# Side-chain requirements of a minibinder against a plant glutathione S-transferase

The site on this glutathione S-transferase from Pentapetalae posed a mixed chemical problem. Its helices and loops presented aromatic, aliphatic and methionine side chains alongside charged ones, so a partner had to cover nonpolar surface while accommodating groups that need water or hydrogen bonds.

Target sequence: MAEQQEQLILLDFWASMFGMRVRIALAEKGIPYEYREEDLRNKSQLLLDMNPVHKKIPVLIHNGKPICESSIIVQYIDEVWSHKAPLFPSDPLHKARARFWADFIDKKVALAYLDVLFFIIINKIERCKFFRFHFPF

Starting 68-residue minibinder: PSPEELERIRQELVRRVRRLRRDFPELRSDSLKTRDFLIQLAGHFIAEEYDLSQKEIFRVAREAVEEA

Structure prediction before any mutation:
């Protein structure tokens, strides 16, 4: 008897730093997924259907259900696969504080500098291979 | 975009990448990881600002990083 496979699709753009955060989260947890590159000049009907409010990438589709916004997606991934390389603290107060800083980064600070700091941390602590794997042209 | 417009965008990206390398010594590395990151970041800067195809974004970003 064939069992239903868990379906995980990421609608993304190769240069998006918001998408990069999701790609890193999935890679750190070793979670396989189907990558789908979006053309920001000609967004797919799937993207428009799955994120009708903002019509933006990244969008994670888990068993047909969309999760939108990069910080929310990363938190969702961490909660669903909580036993694989936890990204956030389990204590609610520390988790809330971490979420505050993630939200602040998304909204307030010059994105380039914070993404550079993130890259530097990754290269000092862990090796990151996702860029070459998700760069299909 | 015209070749002239693409060249103006590329020159602005060169300036931005040079500033990043000045401000972050870790980005001065010749490693492929650093190069690939800078290309991705350069692409991010221009992707929503200019009406460029995906291939144009990559080409302009790569060329700017190579010059910077």
């Amino acid at each position: 008897m064939a069992e239903q496979q868990e379906q995980l699709i990421l609608l993304d753009f190769w240069a998006s730093m918001f998408g990069m955060r999701v790609r890193i989260a999935l890679a750190e947890k070793g979670i396989p997924y189907e990558y789908r590159e979006e053309d920001l000049r000609n967004k797919s009907q799937l993207l428009l259907d799955m994120n009708p409010v903002h019509k933006k990438i990244p969008v994670l589709i888990h068993n047909g259900k969309p999760i939108c916004e990069s910080s929310i997606i990363v938190q969702y991934i961490d909660e669903v696969w909580s036993h694989k390389a936890p990204l956030f603290p389990s204590d609610p107060l520390h988790k809330a504080r971490a979420r505050f800083w993630a939200d602040f980064i998304d909204k307030k600070v010059a994105l380039a500098y914070l993404d550079v700091l993130f890259f530097i941390i990754i290269n000092k602590i862990e090796r990151c291979k996702f860029f070459r794997f998700h760069f299909p042209f | 975009p015209s070749p002239e417009e693409l060249e103006r965008i590329r020159q602005e990206l060169v300036r931005r990448v040079r500033r990043l390398r000045r401000d972050f010594p870790e980005l001065r590395s010749d490693s492929l990881k650093t190069r690939d990151f800078l290309i991705q970041l350069a692409g991010h800067f221009i992707a929503e600002e200019y009406d460029l195809s995906q291939k144009e974004i990559f080409r302009v970003a790569r060329e700017a990083v190579e010059e910077a």

All structures and binding outcomes were predictions, unsupported by affinity measurements. Each mutant was made from the template, meaning the best design up to that point.

## 1. F24→Y, E26→W and Q40→V

Together, F24→Y, E26→W and Q40→V were predicted to impair binding. In the template, binder F24 lay against target Y113, V116 and L117, binder E26 against target I120, and binder Q40 against target W14. The mutant could not be placed reliably, and no single mutation could be blamed.

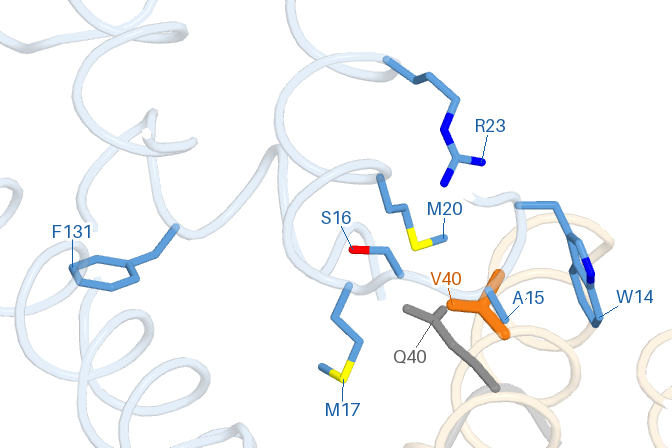
Q40→V, with the old side chain gray, the new one orange, and target residues, including W14, M20 and R23, blue. Each close-up shows one of several predicted models, with close polar atoms joined by dashes; only those that persist from model to model count as bonds in the text.

## 2. S53→Q

S53→Q left predicted binding about the same. The loop serine had only grazed target R41, whereas the longer glutamine rested against it. This closer contact brought no evident benefit, and the template was kept.

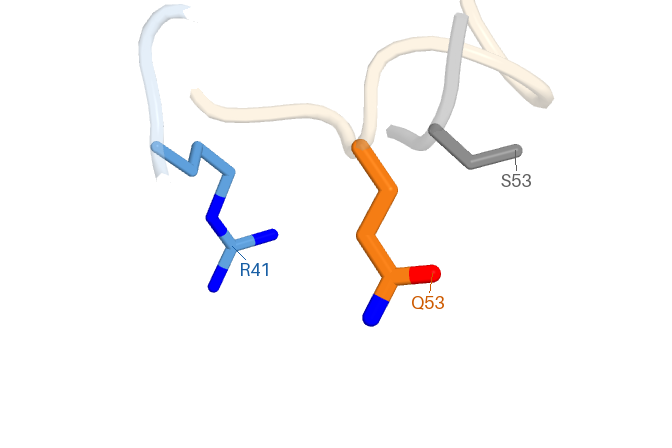
S53→Q with target R41.

## 3. F37→Y

The predicted effect of F37→Y, in helix 2, was neutral. Tyrosine kept the packing against target M20, V116 and F119, lost M17, and hydrogen-bonded to the backbone of D115 and V116. Elsewhere, binder K33 gained target F119 and N123, while binder H44 and I57 lost target F18 and F13, respectively. Gains and losses may have cancelled, and phenylalanine stayed.

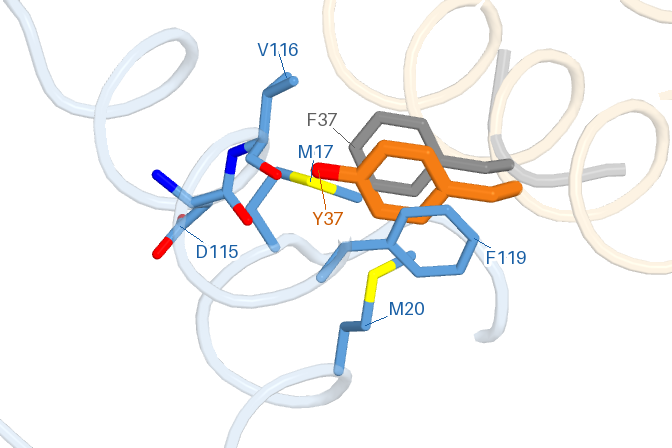
F37→Y among target M17, M20, D115, V116 and F119.

## 4. I57→F

I57→F was expected to reduce affinity. The helix 3 isoleucine had packed against target F13, and the mutant yielded no dependable pose. A rigid aromatic ring may have been too large for this space.

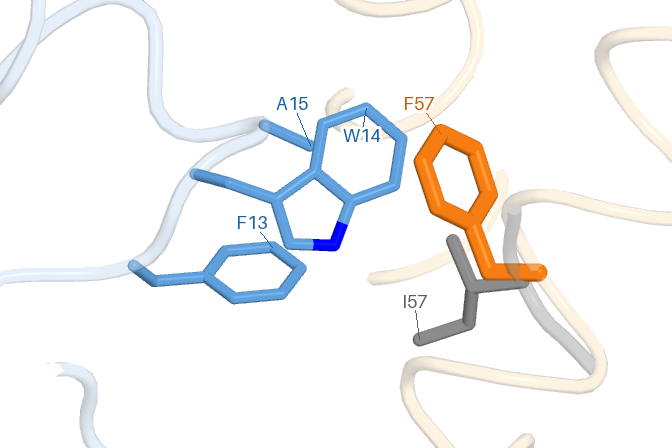
I57→F laid onto the template's pose, with target F13, W14 and A15.

## 5. Q40→Y, H44→F and S53→W

With Q40→Y, H44→F and S53→W, the modelled interface deteriorated. Binder H44 had contacted target M17 and F18 and hydrogen-bonded to the M17 backbone, which a phenylalanine side chain cannot do. The other mutations added bulk near target W14 and R41. Without a trustworthy pose, either explanation remained conjecture.

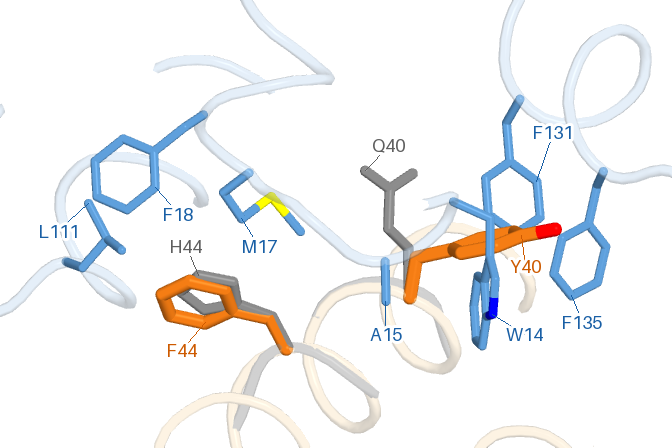
H44→F and Q40→Y laid onto the template's pose, with target residues including W14, M17 and F18.

## 6. F24→M, L41→F and S53→K

Combining F24→M, L41→F and S53→K made little difference to predicted binding, and none was retained. Binder M24 preserved the contacts with target Y113, V116 and L117, while binder F41 kept target A112 but lost M17. Lysine at position 53 still only brushed target R41. Elsewhere, binder L27 lost target F119, and binder Q54 its hydrogen bond to target E37.

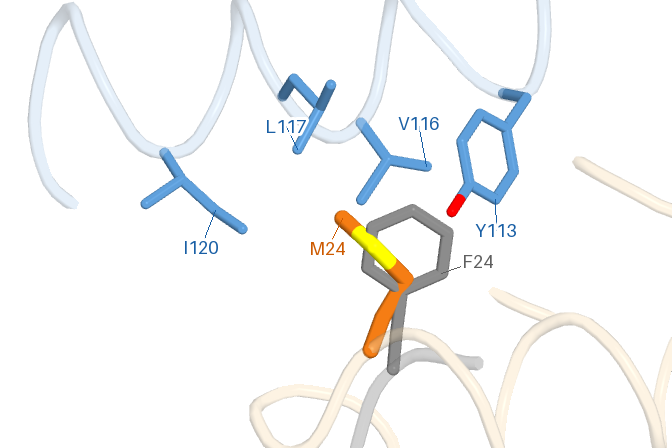
F24→M with target Y113, V116, L117 and I120.

## 7. Q54→N

Q54→N was predicted to improve binding, and this mutant became the template. The helix 3 asparagine no longer touched target D39, but kept the packing on F13 and the hydrogen bonds to E37 and the E38 backbone. The shorter amide plausibly reached these partners with less flexibility to surrender.

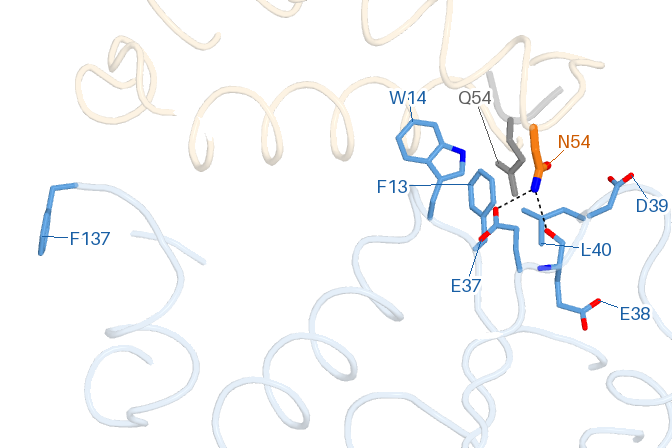
Q54→N with target residues including F13, E37, E38 and D39.

## 8. F45→I

Expected affinity was essentially unchanged by F45→I. In this template the helix 2 phenylalanine had no persistent target contact, and isoleucine made none either. F45 was kept.

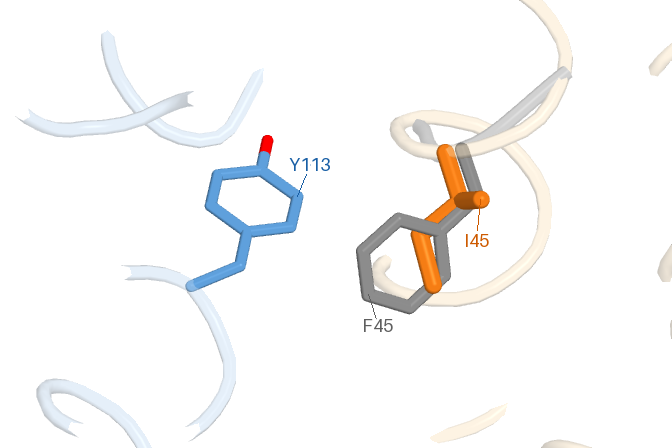
F45→I with target Y113.

## 9. R59→E

The predicted effect of R59→E was positive, and the mutation was carried forward. Neither side chain at this helix 3 position steadily touched the target, so contacts did not explain the gain. The charge reversal may have acted through longer-range electrostatics or within the binder.

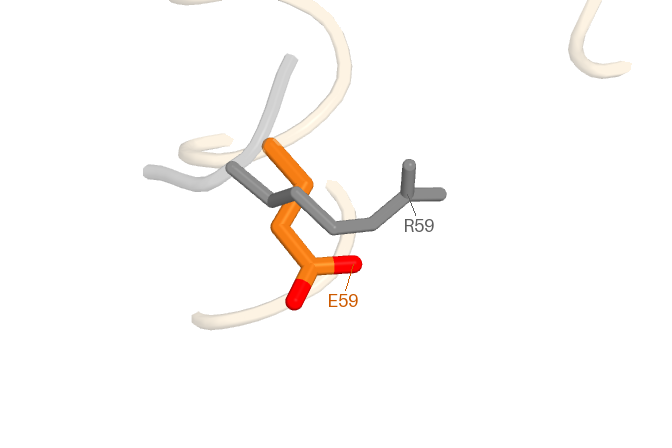
R59→E, with no target residue near enough to be drawn.

## 10. F45→L

F45→L was predicted to impair binding. In the updated template, binder F45 rested against target A112, a contact that the smaller leucine did not maintain. This loss may have outweighed new packing between binder Q40 and target F131.

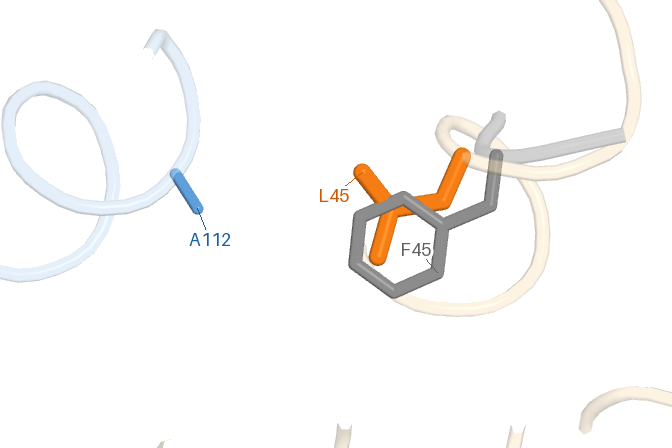
F45→L with target A112.

## 11. F24→Y, D51→I and L52→F

F24→Y, D51→I and L52→F, all in loops, were together expected to reduce affinity greatly. No reliable pose emerged. Isoleucine could not preserve the salt bridge from binder D51 to target R41, a residue that binder L52 had scarcely reached. Tyrosine added a hydroxyl to a ring previously set against target Y113, V116, L117 and I120. The individual effects could not be separated.

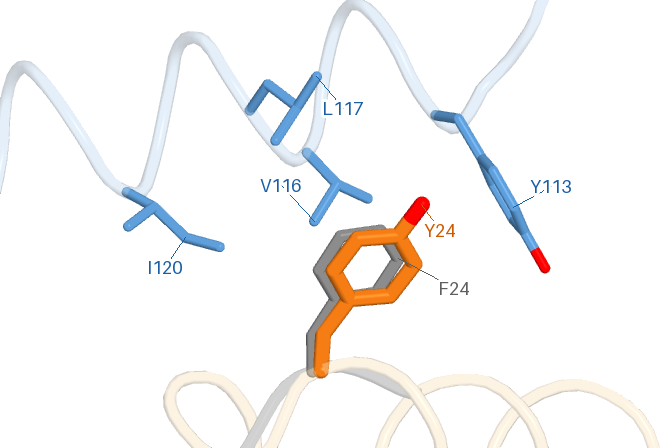
F24→Y laid onto the template's pose, with target Y113, V116, L117 and I120.

## 12. D30→R, L32→P and A61→S

With D30→R, L32→P and A61→S, the modelled interface improved, and all three entered the template. Positions 30 and 32 had no lasting target contact before or after, and position 61 remained at the fringe of target W14. However, the pose shifted: binder F24 left target Y113, V116 and L117 for D115 and F118, and binder L27 also gained target F118. Proline near the start of helix 2 may have reshaped the preceding loop, but its contribution was not isolated.

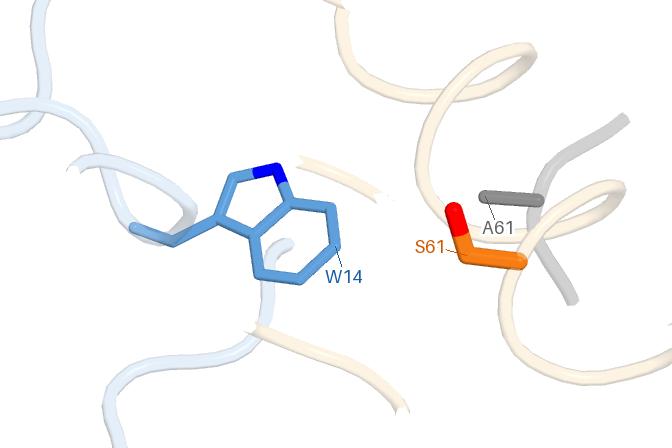
A61→S with target W14.

## 13. Q40→V

On its own, Q40→V had a strongly negative predicted effect. Glutamine had packed against target W14, A15, M20 and F133 while hydrogen-bonding to R23. Valine kept that packing and added target M17 and F135, but lost the hydrogen bond. The pose also moved, drawing binder F24 and L27 away from target F118. Extra nonpolar contact apparently could not replace the polar interaction.

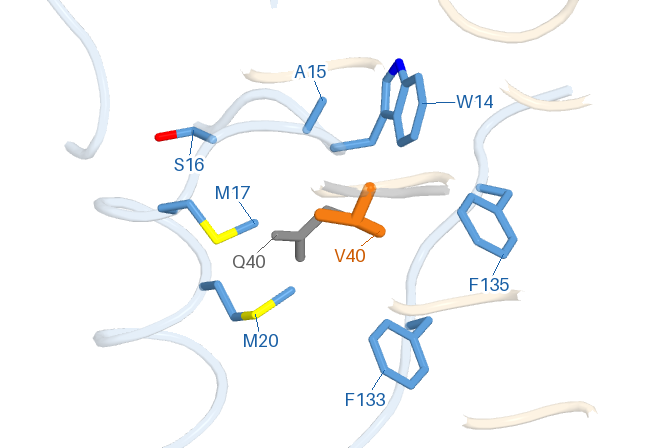
Q40→V among target residues including W14, M17, M20, F133 and F135.

## 14. T34→Y, F45→M and F58→M

The combination of T34→Y, F45→M and F58→M was predicted to impair binding. Position 34 exchanged marginal contact with target I122 and E126 for packing on F119, and position 45 lost its faint contact with target L114. Position 58 kept target W14 and F135 but traded P136 for F137. The pose shifted, and binder F24 and L27 again left target F118, a possible cause that could not be assigned to one mutation.

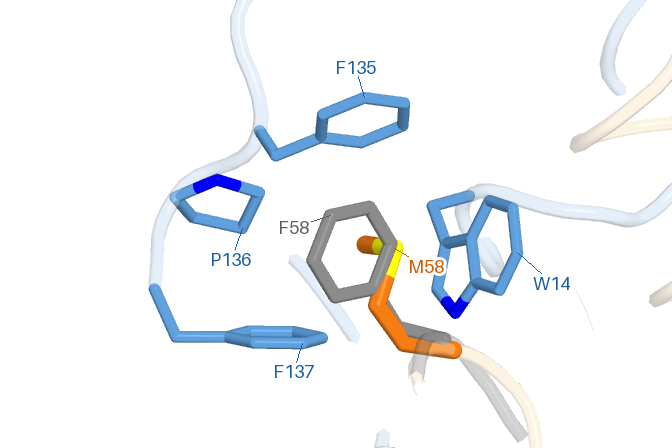
F58→M with target W14, F135, P136 and F137.

## 15. N54→R

N54→R was expected to reduce affinity. Arginine lay against target F13, D39 and F137 but lacked asparagine's hydrogen bonds to E37 and the E38 backbone. Near these acidic residues, hydrogen-bond geometry seemed to matter more than a complementary charge.

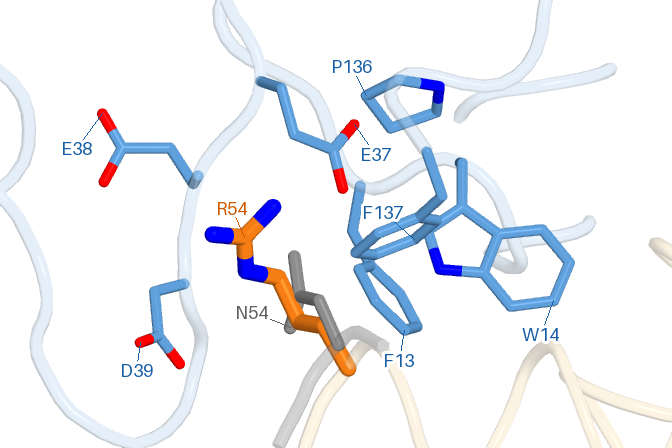
N54→R with target residues including F13, E37, E38, D39 and F137.

## 16. F45→L

In the current template, F45→L was predicted to improve binding and was adopted. Phenylalanine now only skimmed target L114, and leucine made no steady contact. Unlike in mutant 10, there was no packing on target A112 to lose, which may have removed the penalty. The gain itself was unexplained by the contacts, since the new approach of binder E26 to target D115 brought like charges together.

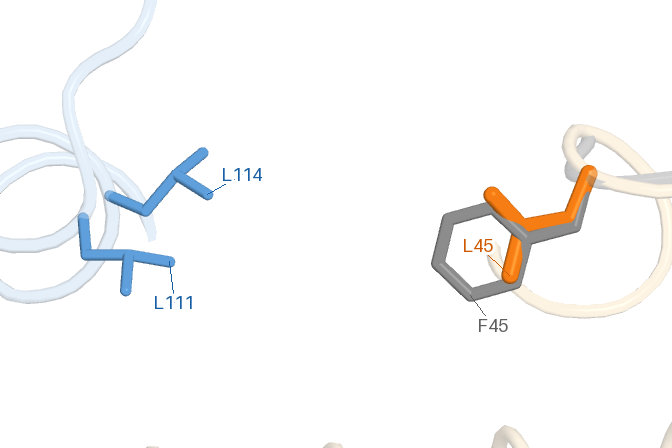
F45→L with target L111 and L114.

## 17. I39→N

After I39→N, the modelled interface deteriorated sharply. The helix 2 isoleucine had packed against target W14 and F135, whereas asparagine hardly reached W14. The pose shifted, and binder F24 left target L114, D115 and F118 for Y113 and V116. A polar amide was probably a poor match for the aromatic surface that isoleucine had covered.

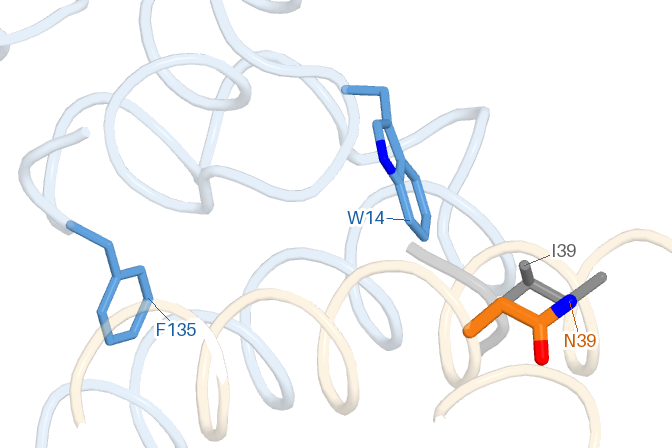
I39→N with target W14 and F135.

## The resulting design and the preferences of the site

Mutant 16 was the best design overall, carrying D30→R, L32→P, F45→L, Q54→N, R59→E and A61→S. Its interface was modelled with confidence, and it was predicted to bind far better than the starting design.

Final sequence: PSPEELERIRQELVRRVRRLRRDFPELRSRSPKTRDFLIQLAGHLIAEEYDLSNKEIFEVSREAVEEA

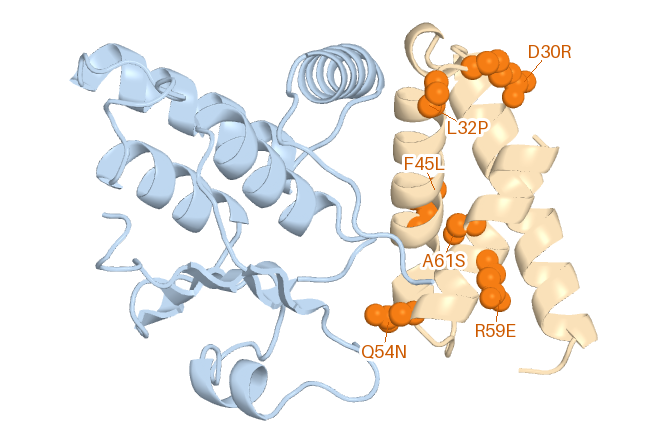
The final complex, with the target pale blue, the binder pale orange, and side chains that differ from the start as orange spheres.

The predictions favored a hydrophobic face centered on helix 2. Binder F37 sat among target M17, M20, F118, I121, I122, I125 and F133, while binder F24, L27 and L41 gathered around target F118. Binder I39, I57 and F58 covered target W14, with isoleucine preferred to an amide at position 39 and to an aromatic ring at position 57.

They also favored well-placed polar groups: glutamine at position 40 for target R23, and the short amide of asparagine at position 54 for target E37 and the E38 backbone. Binder H44 bonded to the target M17 backbone and binder D51 paired with target R41, although both were mutated only in combinations. The preference at position 45 depended on the template.

The predictions argued against trading these hydrogen bonds for more packing, and against mutations that drew the binder's F24 loop away from target F118.